# Fitting a minibinder to an HTH domain

A single tyrosine stands among the methionines and leucines of this binding site, on an HTH cro/C1-type domain-containing protein from Fastidiosibacteraceae. Our starting point is a helical minibinder of 67 residues.

Target: MRMNINAYSHLKEMLGERLTLAMAVRSIRETDNISQGDMAKQLNVTQAYLSDIENRRKMISPKKAAEIADILGQSQKQFIRLAIQDLLDRDGLHYDVDLHDVA

Starting binder: SEEIYKLYMLELRFIFYEVKKKFKGPEEVIELIKEVLKNIDYMSEEEAEKAFDEVVEEVEELVKKNQ

Predicted starting complex, target first:
Amino acid sequence: MRMNINAYSHLKEMLGERLTLAMAVRSIRETDNISQGDMAKQLNVTQAYLSDIENRRKMISPKKAAEIADILGQSQKQFIRLAIQDLLDRDGLHYDVDLHDVA
Amino acid sequence: SEEIYKLYMLELRFIFYEVKKKFKGPEEVIELIKEVLKNIDYMSEEEAEKAFDEVVEEVEELVKKNQ
């Protein structure tokens, strides 16, 4: 099964934003009604560190992204993809990152 | 597979955040997204795809109305 690519792609264009690691972390926190301070405790980081992630003041390594994903019960692959995509986007490199499991 | 459900949940959380932040509701759409997030792990892949498509369609209509 896969998403309806046409409708979903059109929605993303209408929203004017693509998902970033900062948005992923913040959306999880807000959906679960968790304070920034409480989530920082879950991630074993300072609240200032988490604020920097959520406001895109700090880029996160693929390894750290995987660790955050594990703690939050999220896909390591998707968080690693977002971290790498953020780096390309920061430098204005217009490529889509996709990850596949190594057999 | 379990990975596809994690992708749906992540994208639904993103859509929820965008609807809440940019459009401040409406509450009916917010509650639809929350309900799908709560139940998607219990759906078949076909049911999950349909539920996700319905969310996308509702949000697409919301975006069109605000243009």

All structures and binding effects here are computed, and none has been tested by experiment. Each mutant makes one replacement in the binder and is compared with the best design so far. Only improvements carry forward.

## Along the binder's first helix

Problem: Binder E11 lies against target M3 and Y8 and hydrogen-bonds to Y8. What does E11L do?

Solution: It is predicted to stabilize the complex greatly, and carries forward. Leucine keeps both neighbors and adds target L11, while binder L7 gains contact with target Y8. Removing a charge from greasy surroundings probably outweighs the lost hydrogen bond.

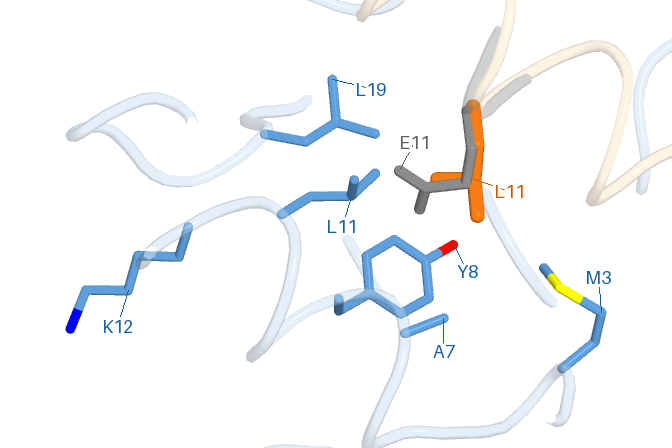
E11L beside target M3, Y8 and L11, with the old side chain gray, the new one orange and target residues blue. Here and below, any dashes link polar atoms that lie close in one sampled model; the discussion ignores those that don't recur across predictions.

Problem: Binder K6 rests on target S75. How does K6R compare?

Solution: The calculation disfavors it. Arginine has the same charge and partner, but binder L11 and F52 lose target M3. The local contacts don't explain that shift.

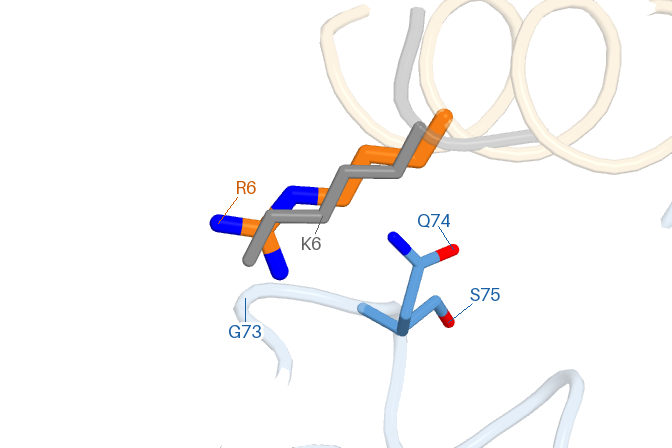
K6R near target G73, Q74 and S75.

Problem: Binder F14 covers target L15, L19 and M23. What happens with F14I?

Solution: This mutant is less likely to bind, by the model. Isoleucine keeps target L19 but trades L15 and M23 for A24 and S27. Its short, branched shape seems a poor substitute for the ring.

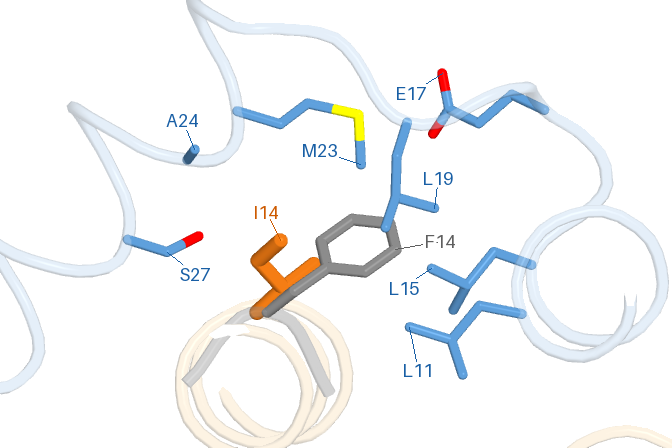
F14I among target L15, L19, M23, A24 and S27.

Problem: Binder E3 hydrogen-bonds to target S75 and Q78 and leans on K77. How does E3L fare?

Solution: It is predicted to destabilize the complex. Leucine only grazes those three residues and cannot hydrogen-bond through its side chain, a likely handicap on this polar edge.

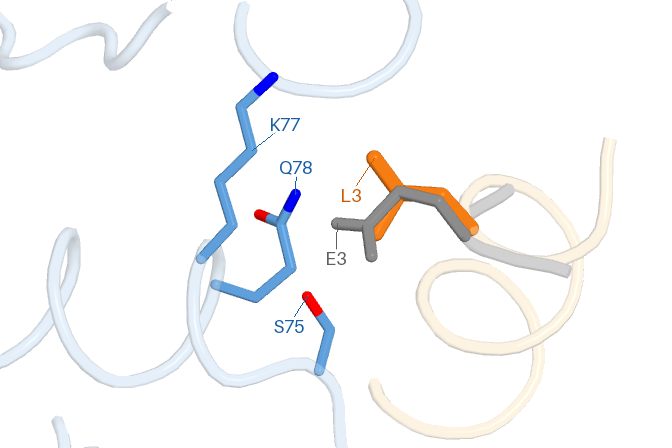
E3L facing target S75, K77 and Q78.

## Around the target's L19

Problem: Binder F14 spans target L15, L19 and M23. What about F14S?

Solution: The model makes binding far less likely. Of those partners, serine keeps only L19, probably leaving much of the hydrophobic patch uncovered.

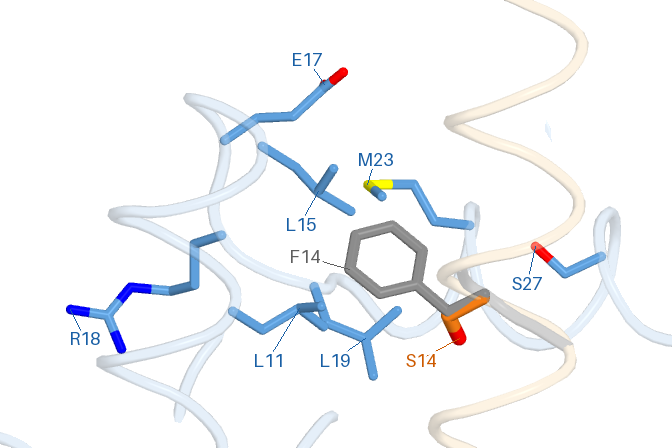
F14S with target L15, L19 and M23.

Problem: Binder L10 nestles against target L19, A24 and F79. What does L10F change?

Solution: The calculation strongly disfavors it. Phenylalanine keeps those partners and adds target Y8, Q78 and L82, but binder E3 loses its hydrogen bond to Q78. The extra contacts may reflect crowding.

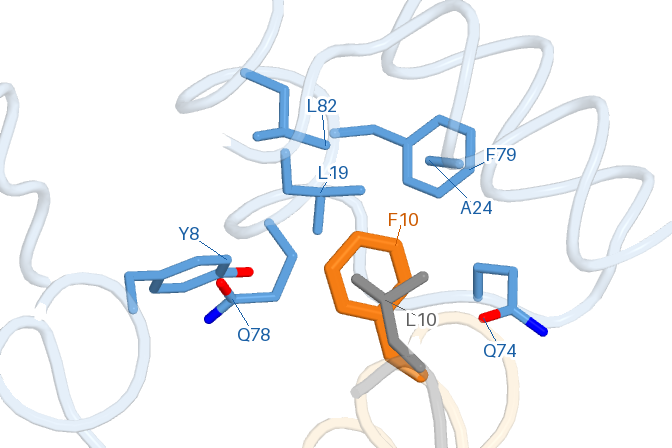
L10F among target Y8, L19, A24, Q78, F79 and L82.

Problem: Starting from the same contacts between binder L10 and target L19, A24 and F79, where does L10S lead?

Solution: A large destabilization is predicted. Serine merely brushes target L19, Q74 and Q78, and seems too small and polar to fill the space.

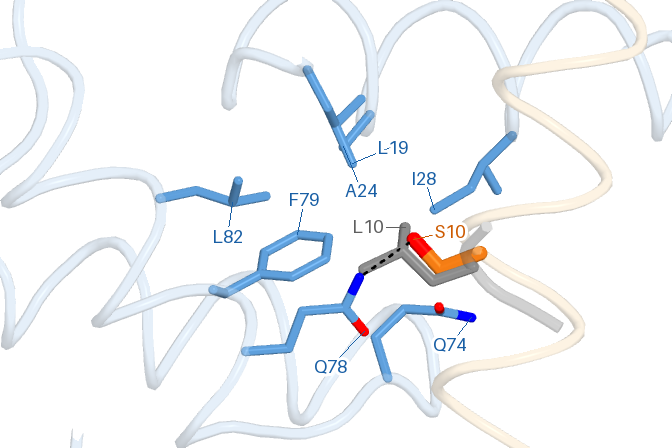
L10S near target L19, Q74, Q78 and F79.

Problem: F14Y adds a hydroxyl to the binder ring that touches target L15, L19 and M23. What follows?

Solution: Binding becomes less likely in the model. Tyrosine retains all three partners, but binder L7 and L11 lose target M3, and binder L10 loses target L19. Accommodating the hydroxyl may disturb the neighboring packing.

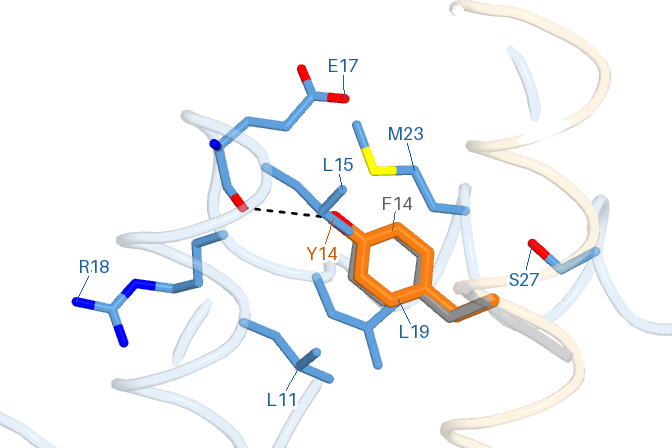
F14Y against target L15, L19 and M23.

Problem: L10Y puts tyrosine where the binder's leucine meets target L19, A24 and F79. How does it do?

Solution: It is heavily disfavored by the calculation, which finds no reliable placement for the binder. There are no trustworthy contacts to interpret, though the three replacements here together suggest a space suited to leucine's size.

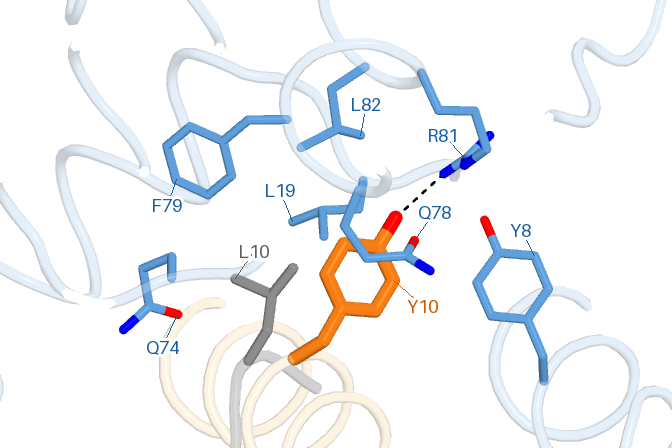
L10Y with target L19, Q78, F79 and L82.

## The target's T31 helix and N-terminus

Problem: Binder F16 touches only target T31. What is the effect of F16H?

Solution: The mutant is more likely to bind, by the model, and becomes the best design so far. Histidine still lies against T31 and now hydrogen-bonds to it. Elsewhere, binder K21 gains a salt bridge with target E30. A polar ring plausibly suits threonine because it can engage the hydroxyl too.

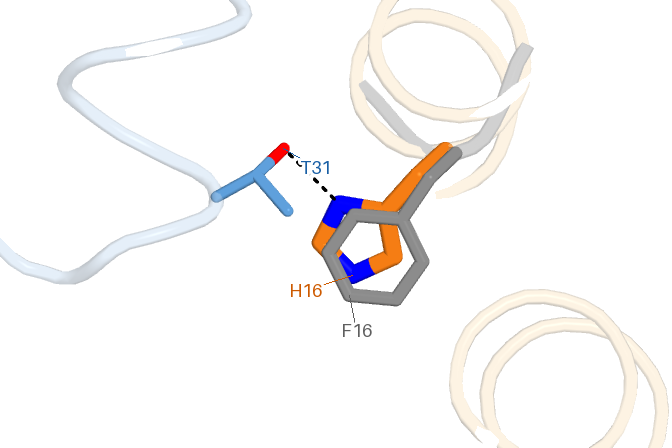
F16H beside target T31.

Problem: Binder L7 contacts target M3, Y8 and Q78. What does L7K bring?

Solution: The calculation disfavors it. Lysine keeps target Y8 and Q78 and hydrogen-bonds to the backbone of N4, but loses M3, as do binder I4 and L11. The new bond apparently cannot repay the lost hydrophobic packing.

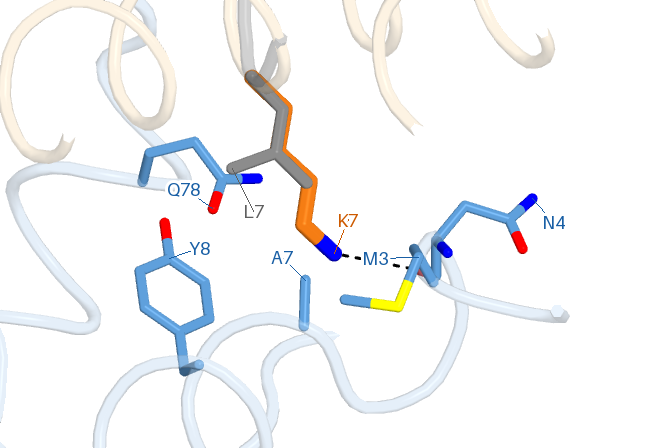
L7K near target M3, N4, Y8 and Q78.

Problem: Binder R13 runs along target S27, I28 and T31 and forms a salt bridge with D32. What happens with R13Y?

Solution: It is predicted to destabilize the complex severely. The binder docks differently, with tyrosine against target M23. Arginine's reach and charge may help fix the original orientation.

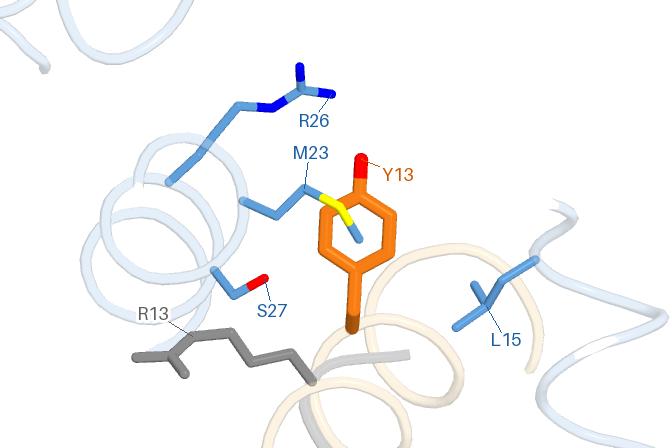
R13Y with target M23, R26 and S27, the old binder laid onto the new pose.

## The target's methionines and their neighbors

Problem: Binder L11 touches target M3, Y8 and L11. With binder H16 now present, what does L11E do?

Solution: The calculation strongly disfavors this reversal. Glutamate regains the hydrogen bond to target Y8 but loses target L11, and binder L7 parts from Y8. This supports the inference that the position needs a nonpolar side chain.

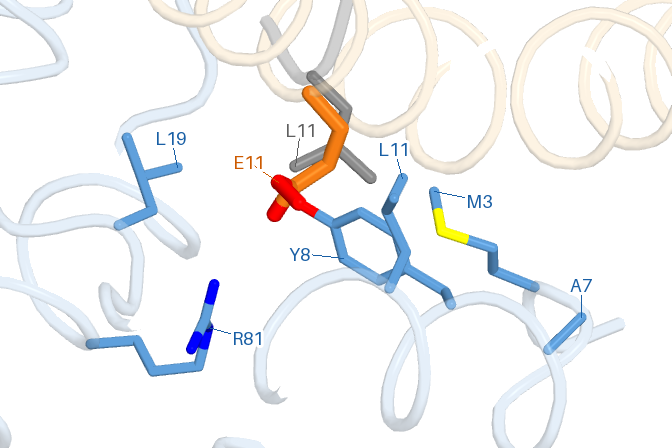
L11E beside target M3, Y8 and L11.

Problem: Binder F14 now reaches target L11 as well as L15, L19 and M23. How does F14I fare in this setting?

Solution: By the model, it is much less likely to bind. Isoleucine touches only target L19 and A24, and binder L7 and L11 lose target M3. Hydrophobicity alone seems insufficient without the ring's breadth.

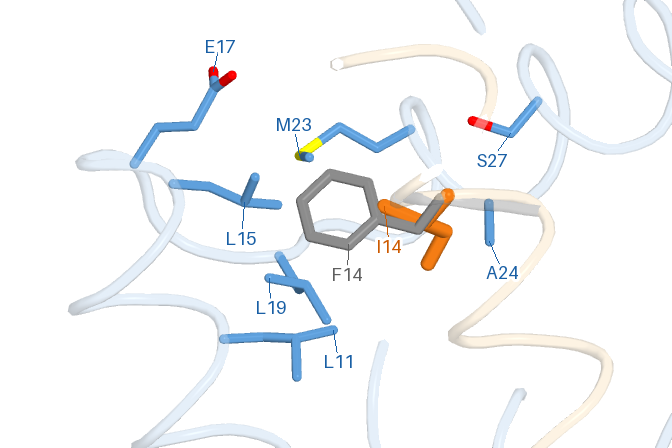
F14I among target L11, L15, L19, M23 and A24.

Problem: Binder Y8 sits on target M3. What comes of Y8F?

Solution: Destabilization is predicted. The ring still meets M3, but binder L11 loses that contact, and binder E49 and D53 lose hydrogen bonds to the backbone of target M1. Why the hydroxyl matters is unclear from the contacts.

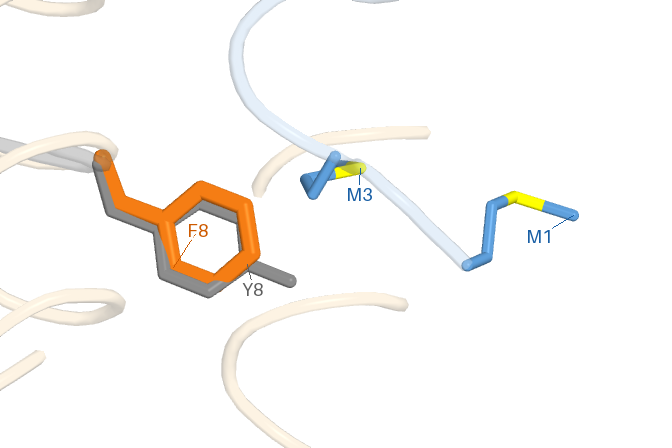
Y8F near target M1 and M3.

Problem: Binder Y17 lies across target M23, R26, S27 and E30. How does Y17Q compare?

Solution: The calculation disfavors it by a wide margin. The binder shifts to another pose, where glutamine scarcely reaches target E30. The broad ring probably helps seat the binder on this helix.

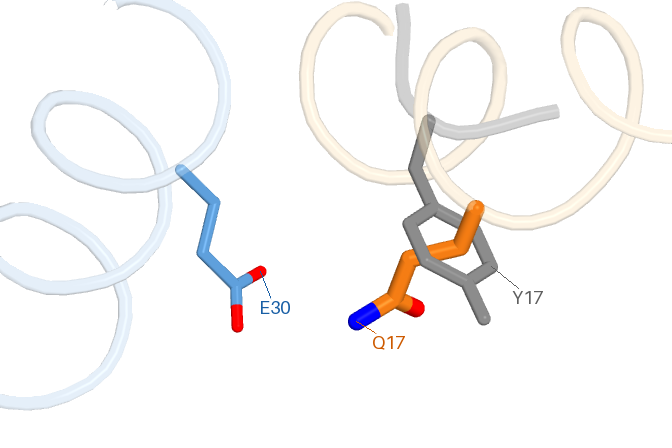
Y17Q near target E30, the old binder laid onto the new pose.

## The whole interface

The best design overall is E11L+F16H. It has a confidently modeled interface and is predicted to be far more likely to bind than the start.

Final binder: SEEIYKLYMLLLRFIHYEVKKKFKGPEEVIELIKEVLKNIDYMSEEEAEKAFDEVVEEVEELVKKNQ

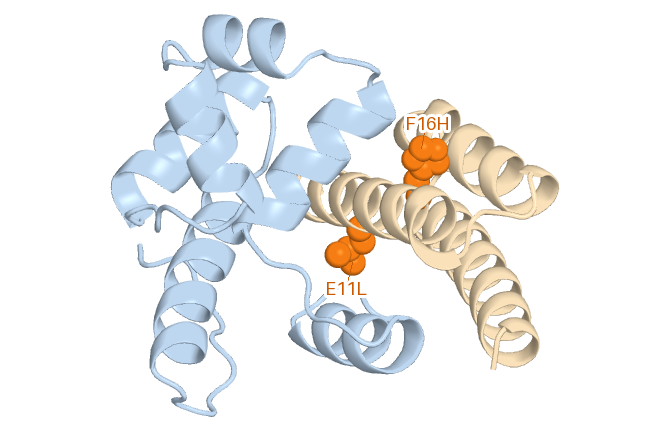
The final complex, with the target pale blue, the binder pale orange and the replaced side chains as orange spheres.

The predictions favor a hydrophobic center on the binder's first helix. Binder L7 and L11 cover target M3 and Y8, binder L10 fits against target L19 and F79, and binder F14 spreads over target L11, L15, L19 and M23. They disfavor a charge at binder position 7 or 11, an aromatic ring or serine at 10, and isoleucine, serine or tyrosine at 14.

Around that center, the predictions favor side chains matched to polar partners: binder E3 for target S75 and Q78, binder R13 for target D32, and binder H16 for target T31. Binder Y17 supplies a broad ring against the target helix from M23 to E30. The calculations argue against giving up that ring or the polar contacts, and even the conservative binder replacements K6R and Y8F are disfavored.